# Fitting a minibinder to a mixed surface on aconitate hydratase

An oily side chain gains by escaping water, whereas a charged one pays for being buried without a partner. This site on a Bacillales aconitate hydratase poses both problems at once: its helices and a connecting loop display aromatic and aliphatic groups interspersed with acids and lysines. An 83-residue helical minibinder has to accommodate that mixture. All structures and binding effects described here are computed, not measured.

Target sequence: MIKAEQRQLVHQYLLLELAVKSVQHDYRFAEQFKMKIVFVPLMDALLKDLRQDYFNLKRQLSQQHIRVVGWHRVDEYFSDVQIATAGNDVVLRYANQALKTQVEKLVIRYLDK

Starting binder: MFFFIFLIFIKVLGPKKINFLINLLLKDGDLSKLDRRFLERAKRVIKSHKENGEDEDTVINKIQKLFLEYMEELEKEKKKKKQ

Every substitution is in the binder. Each design is compared with the parent sequence, meaning the best design up to that point.

## p.Phe3Tyr, p.Phe6Leu, p.Phe9Ile and p.Leu39Phe

Together, these substitutions make the modelled interaction stronger. In the binder's opening loop, Tyr3 still lies against target Phe29 and adds a backbone hydrogen bond to target Asp26. In helix 1, Leu6 gives up target Phe33, while Ile9 retains target Phe39 and Met43 but releases Leu42, Leu46 and Leu111. The binder's new Phe39, in helix 3, reaches target Lys34.

Binder Ile10, Val12 and Leu13 also gain contacts, so smaller side chains may let helix 1 settle more evenly, although no single substitution can take the credit. All four are carried forward in the parent sequence.

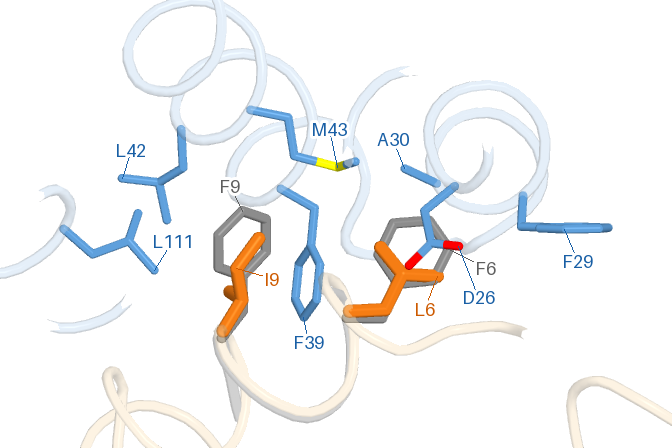
p.Phe6Leu and p.Phe9Ile near target Phe29, Phe39 and Met43, with old side chains in gray, new ones in orange and target residues in blue. The close-ups each come from a single predicted structure, whose polar contacts are dashed; only those that persist from model to model count as bonds in the text.

## p.Phe4Val

This substitution is predicted to diminish binding. At the start of helix 1, Phe4 rests against target Lys100, Val103 and Glu104. Valine keeps the backbone hydrogen bond to target Asp26 but loses all three packing partners. Lysine and glutamate have nonpolar stems that a ring can cover, and valine is probably too short to reach them. The parent sequence keeps Phe4.

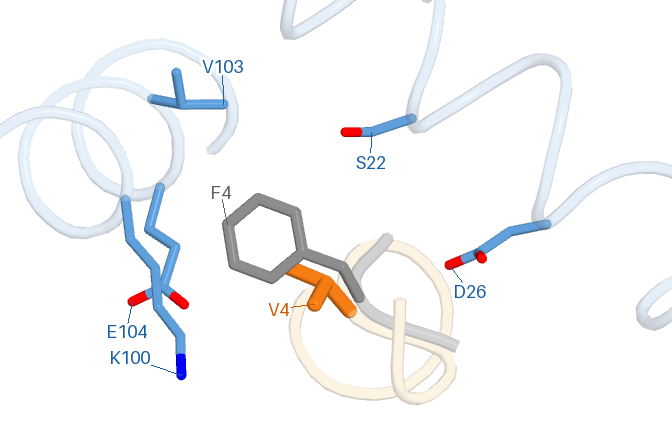
p.Phe4Val beside target Asp26, Lys100, Val103 and Glu104.

## p.Tyr3Phe, p.Asp35Met, p.Met71His and p.Glu75Leu

The modelled interaction gets much weaker, and the set is dropped. Phe3 lacks the parent's backbone hydrogen bond to target Asp26. Met35, in helix 3, adds target Phe33 to its Lys34 contact. In helix 4, His71 still meets target Phe29, but Leu75 leaves it. Meanwhile, binder Ile9, Ile10 and Leu13 lose contacts, suggesting that the binder shifts at the expense of helix 1.

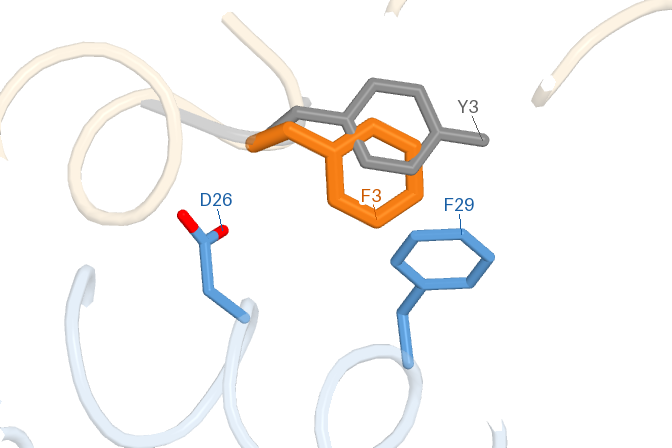
p.Tyr3Phe with target Asp26 and Phe29.

## p.Phe2Lys, p.Tyr3Phe, p.Val12Ala and p.Leu13Met

Predicted binding is essentially unchanged. Lys2 touches target Phe29 instead of His25, and Phe3 preserves the tyrosine's contacts. Further along helix 1, Ala12 keeps target Leu111 but loses Ile108, which binder Ile8 picks up. Met13 covers target Val38 and Phe39 as leucine does, plausibly because the two are similarly sized and oily. The parent sequence stands.

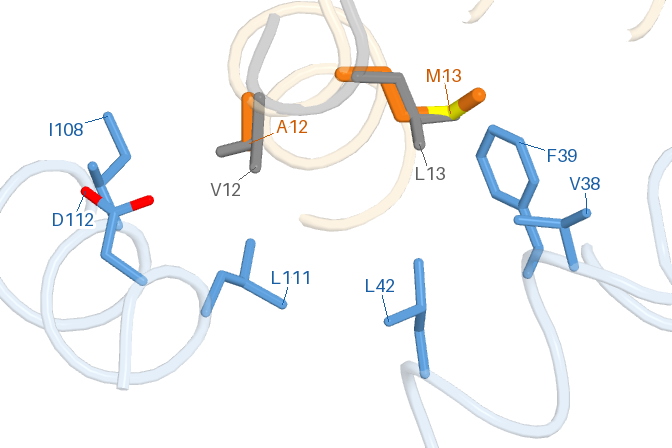
p.Leu13Met and p.Val12Ala near target Val38, Phe39, Ile108 and Leu111.

## p.Leu25Pro

Proline here is predicted to diminish binding sharply and is not kept. Leu25, in helix 2, sits against target Lys34 and Met35, whereas Pro25 has no lasting partner. Binder Ile22 also loses target Met35, and binder Asp30 loses its backbone hydrogen bond to target Lys34. Proline cannot donate a helical hydrogen bond, so local distortion may compound the lost packing.

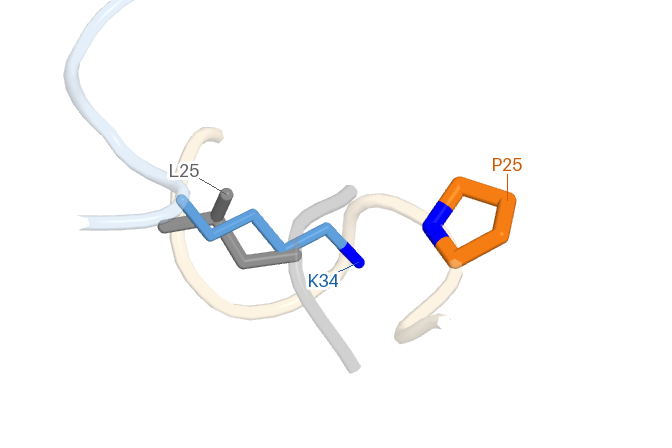
p.Leu25Pro near target Lys34, with the old binder laid onto the new pose.

## p.Tyr3Lys, p.Ile8Arg, p.Lys11Asn and p.Leu13Phe

This combination leaves the modelled interaction far weaker, with no reliable placement of the binder. In the parent sequence, which is retained, Tyr3 meets target Phe29, Ile8 meets Glu104 and Val107, and Leu13 meets Val38 and Phe39. Binder Lys11 forms a salt bridge with target Glu104. Asparagine removes that charge pair, while lysine and arginine bring charges to packing positions. Either could contribute, as could the bulkier Phe13.

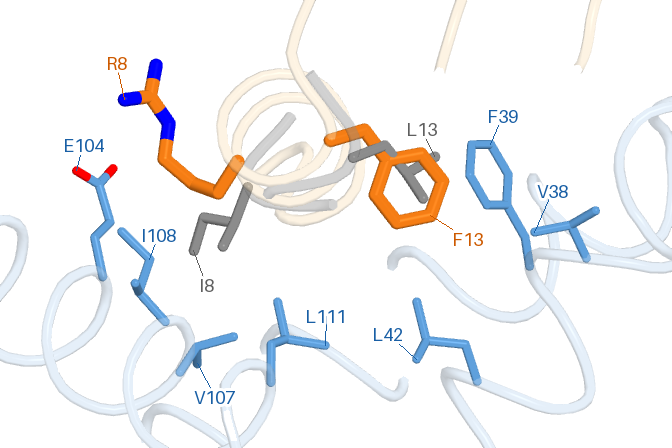
p.Leu13Phe and p.Ile8Arg near target Val38, Phe39, Glu104 and Val107.

## p.Phe67Lys

Predicted binding falls steeply with this one substitution, and the complex has no dependable pose. Phe67, in helix 4, lies against target Phe33. Lysine replaces a flat, nonpolar face with a flexible, charged chain, which probably suits that ring poorly and may disturb the binder's own packing. Phe67 stays.

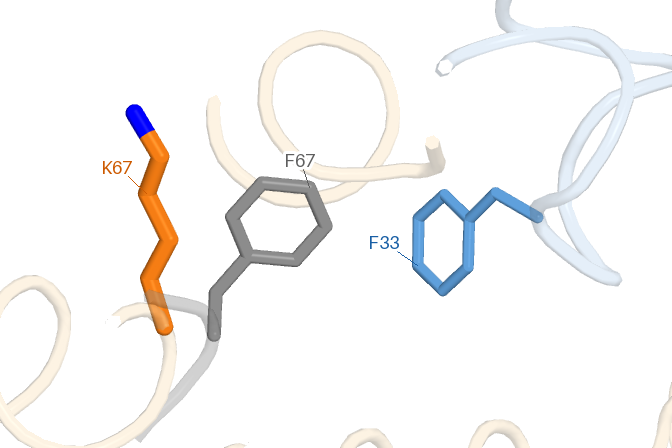
p.Phe67Lys beside target Phe33, with the variant laid onto the earlier design's pose.

## p.Ile5Lys

The modelled interaction becomes much weaker, and the binder's position is uncertain. Ile5, in helix 1, nestles among target Ser22, Val23, Asp26, Met43 and Val107 and makes a backbone hydrogen bond to Asp26. Although that acid is nearby, the pocket is largely nonpolar, so burying a lysine charge is likely costly. The parent sequence keeps isoleucine.

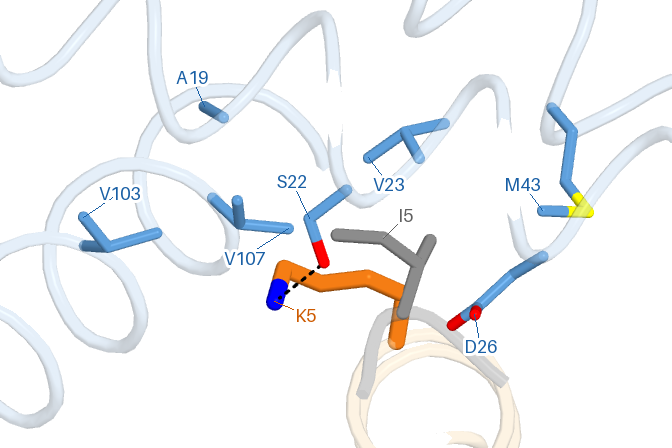
p.Ile5Lys among target Ser22, Val23, Asp26, Met43 and Val107.

## p.Tyr70Ala

Alanine is predicted to diminish binding and is set aside. Like Tyr70, it touches target Phe33 from helix 4, but offers only a methyl group. Binder Asp28 gains a salt bridge to target Lys34, while binder Leu13 and Ile22 lose target Phe39 and Met35, respectively. The new charge pair apparently cannot compensate for the missing ring and rearranged packing.

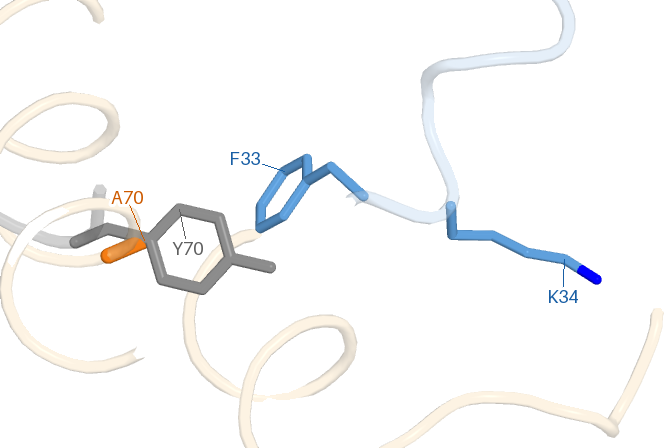
p.Tyr70Ala near target Phe33 and Lys34.

## p.Tyr3Phe

On its own, this reversion leaves the modelled interaction about the same. Both rings lie against target Phe29, and both residues make the backbone hydrogen bond to target Asp26. The hydroxyl therefore seems dispensable, and the first design's predicted gain probably comes from its other substitutions. Tyr3 remains in the parent sequence.

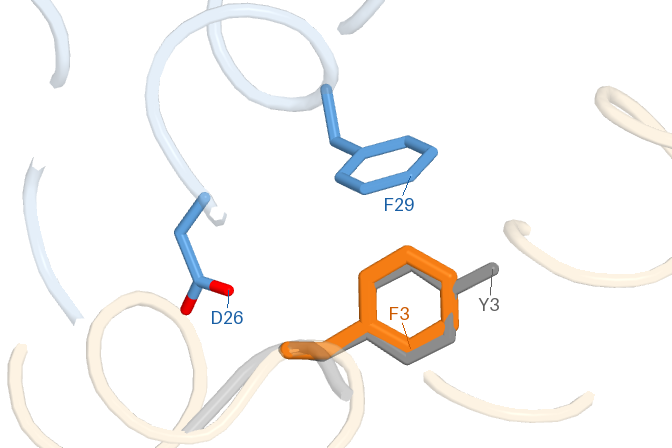
p.Tyr3Phe next to target Asp26 and Phe29.

## p.Phe2Met, p.Ile9Thr, p.Phe39Met and p.Phe67His

A large loss of binding is predicted, with no trustworthy pose, so none of these is adopted. In the parent sequence, binder Phe2 meets target His25, Ile9 meets target Phe39 and Met43, binder Phe39 meets target Lys34, and Phe67 meets target Phe33. Threonine and histidine bring polarity to oily contacts, a plausible cost that cannot be separated from the methionine substitutions.

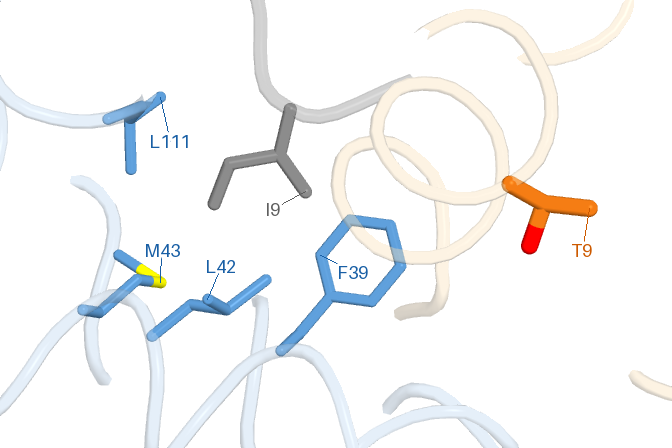
p.Ile9Thr near target Phe39, Leu42 and Met43, with the variant laid onto the earlier design's pose.

## p.Tyr3Phe, p.Phe4Tyr, p.Leu6Glu and p.Leu13Val

Here the modelled interaction gets weaker. Phe3 moves onto target Lys100, Val103 and Glu104, the former partners of Phe4, leaving Tyr4 only grazing target Asp26. Glu6 hydrogen-bonds to the backbone of target Ala30, but loses Met43 and brings its negative charge close to Asp26. Val13 merely brushes target Val38 and Leu42. Repulsion and looser packing may both contribute, and the parent sequence is retained.

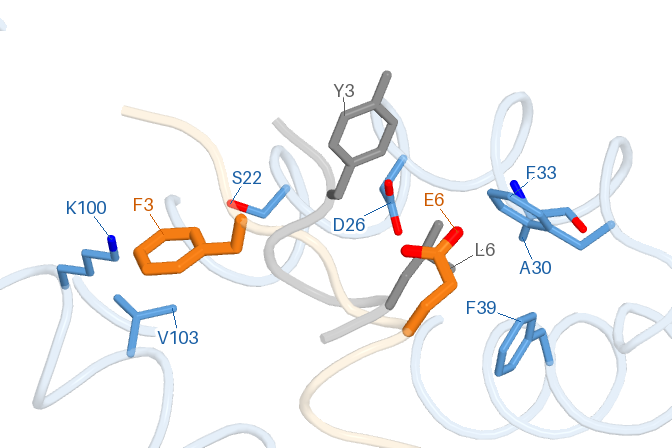
p.Leu6Glu and p.Tyr3Phe near target Asp26, Ala30, Phe39, Lys100 and Val103.

## p.Phe4Asn, p.Leu6Met, p.Val12Leu and p.Glu75His

Predicted binding holds roughly steady. Asn4 loses the ring's packing and scarcely reaches target Asp26. Met6 keeps target Phe29, Ala30 and Phe39, gaining Phe33 but losing Asp26 and Met43. Leu12 retains only target Leu111, and His75 leaves target Phe29.

Binder Met1 finds target Leu18 and Trp71, and Phe2 finds target Lys21, so a rearranged N-terminus may offset these losses. Phe4 is evidently replaceable in some contexts, but the parent sequence stands.

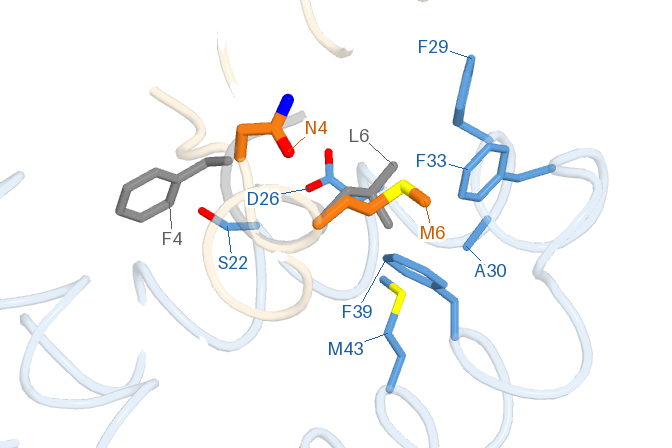
p.Leu6Met and p.Phe4Asn near target Asp26, Phe29, Ala30, Phe33 and Phe39.

## p.Tyr70Val

Valine makes the modelled interaction far weaker and is discarded. Position 70 loses its contact with target Phe33, and binder Val12 and Leu13 lose packing too, despite new polar bonds to target Lys34. Because the smaller alanine costs less, size alone cannot explain this. Valine's branching next to the backbone may also sit poorly in helix 4.

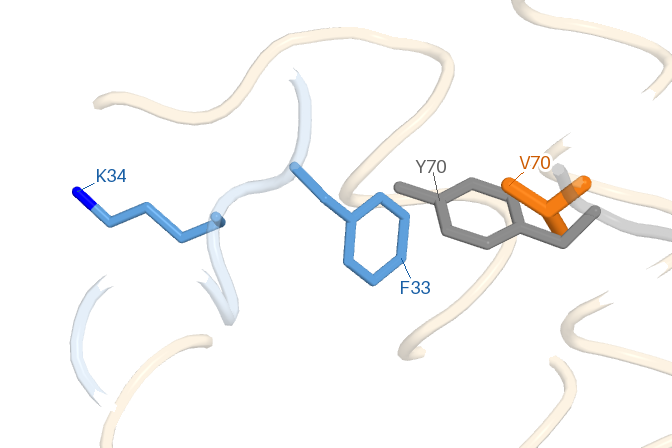
p.Tyr70Val beside target Phe33 and Lys34.

## p.Leu25Phe

This substitution is predicted to boost binding. Phe25 has the same partners as leucine, target Lys34 and Met35, but its broader face may cover the lysine stem and methionine side chain more fully. Elsewhere, binder Phe2 gains target Phe29 and Ile9 gains target Leu42, while Leu6 releases target Asp26 and Leu13 releases target Val38. Phe25 joins the parent sequence.

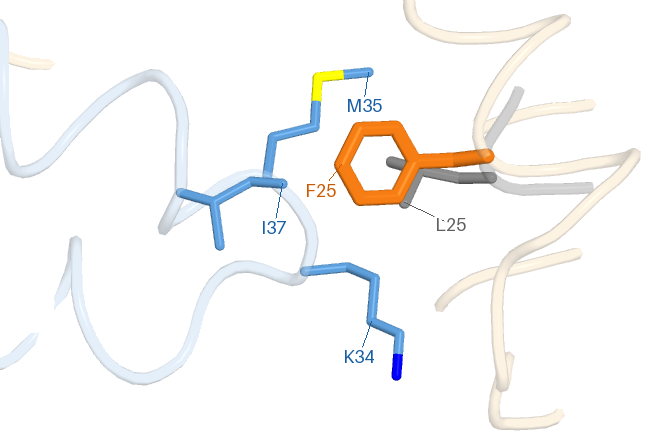
p.Leu25Phe near target Lys34, Met35 and Ile37.

## p.Met1Tyr, p.Phe2Leu, p.Tyr3His and p.Phe4Tyr

Against the updated parent sequence, predicted binding drops markedly, and the set is dropped. Tyr1, like methionine, only skims the target. Leu2 loses target Phe29 and hardly reaches His25, while His3 keeps the tyrosine's contacts. Tyr4 preserves its packing and adds hydrogen bonds to the backbone of target Lys100 and Glu104. Binder Glu75 loses its hydrogen bond to target Gln32. These modest contact changes do not readily explain so large a decline.

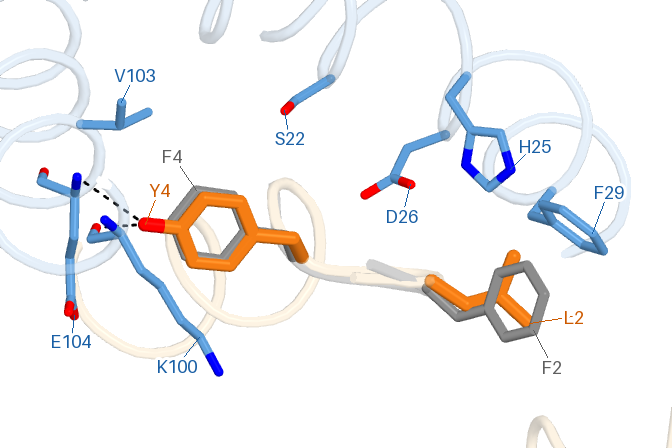
p.Phe4Tyr and p.Phe2Leu near target His25, Phe29, Lys100 and Glu104.

## The resulting binder

The best design overall carries p.Phe3Tyr, p.Phe6Leu, p.Phe9Ile, p.Leu25Phe and p.Leu39Phe. It is predicted to bind more strongly than the starting binder, with a confidently modelled interface.

Final binder: MFYFILLIIIKVLGPKKINFLINLFLKDGDLSKLDRRFFERAKRVIKSHKENGEDEDTVINKIQKLFLEYMEELEKEKKKKKQ

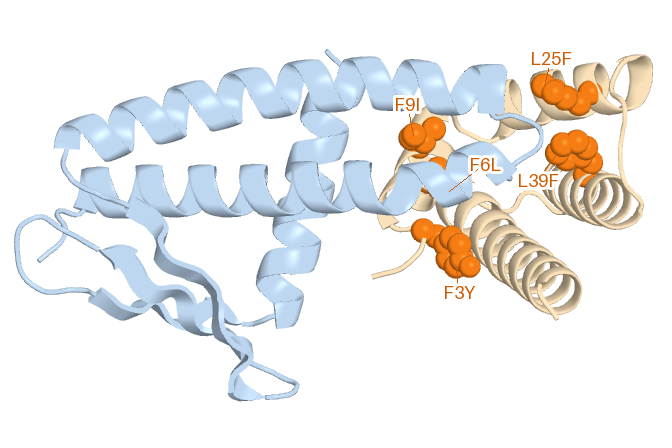
The whole final complex, with the target in pale blue, the binder in pale orange and side chains that differ from the start as orange spheres.

## What this target wants

The predictions favor a nonpolar face on binder helix 1. Ile5 fills the pocket around target Val23, Met43 and Val107, while Leu6 and Ile9 cover target Phe39 and Met43. Phenylalanine is preferred to valine at binder position 4, and either phenylalanine or tyrosine serves at position 3. The binder's backbone at positions 3 to 5 hydrogen-bonds to target Asp26, and Lys11 pairs with target Glu104, although neither feature is tested alone.

Around the target's loop, the predictions favor aromatic side chains: binder Phe25 against Lys34 and Met35, and binder Phe67 and Tyr70 against Phe33.

They argue against lysine at binder positions 5 and 67, proline at 25, and alanine or valine at 70. With less certainty, since other substitutions accompany them, they also discourage an acid at position 6 and a polar residue at 9. Extra hydrogen bonds or salt bridges do not by themselves signal stronger predicted binding, especially when they come at the expense of nonpolar packing.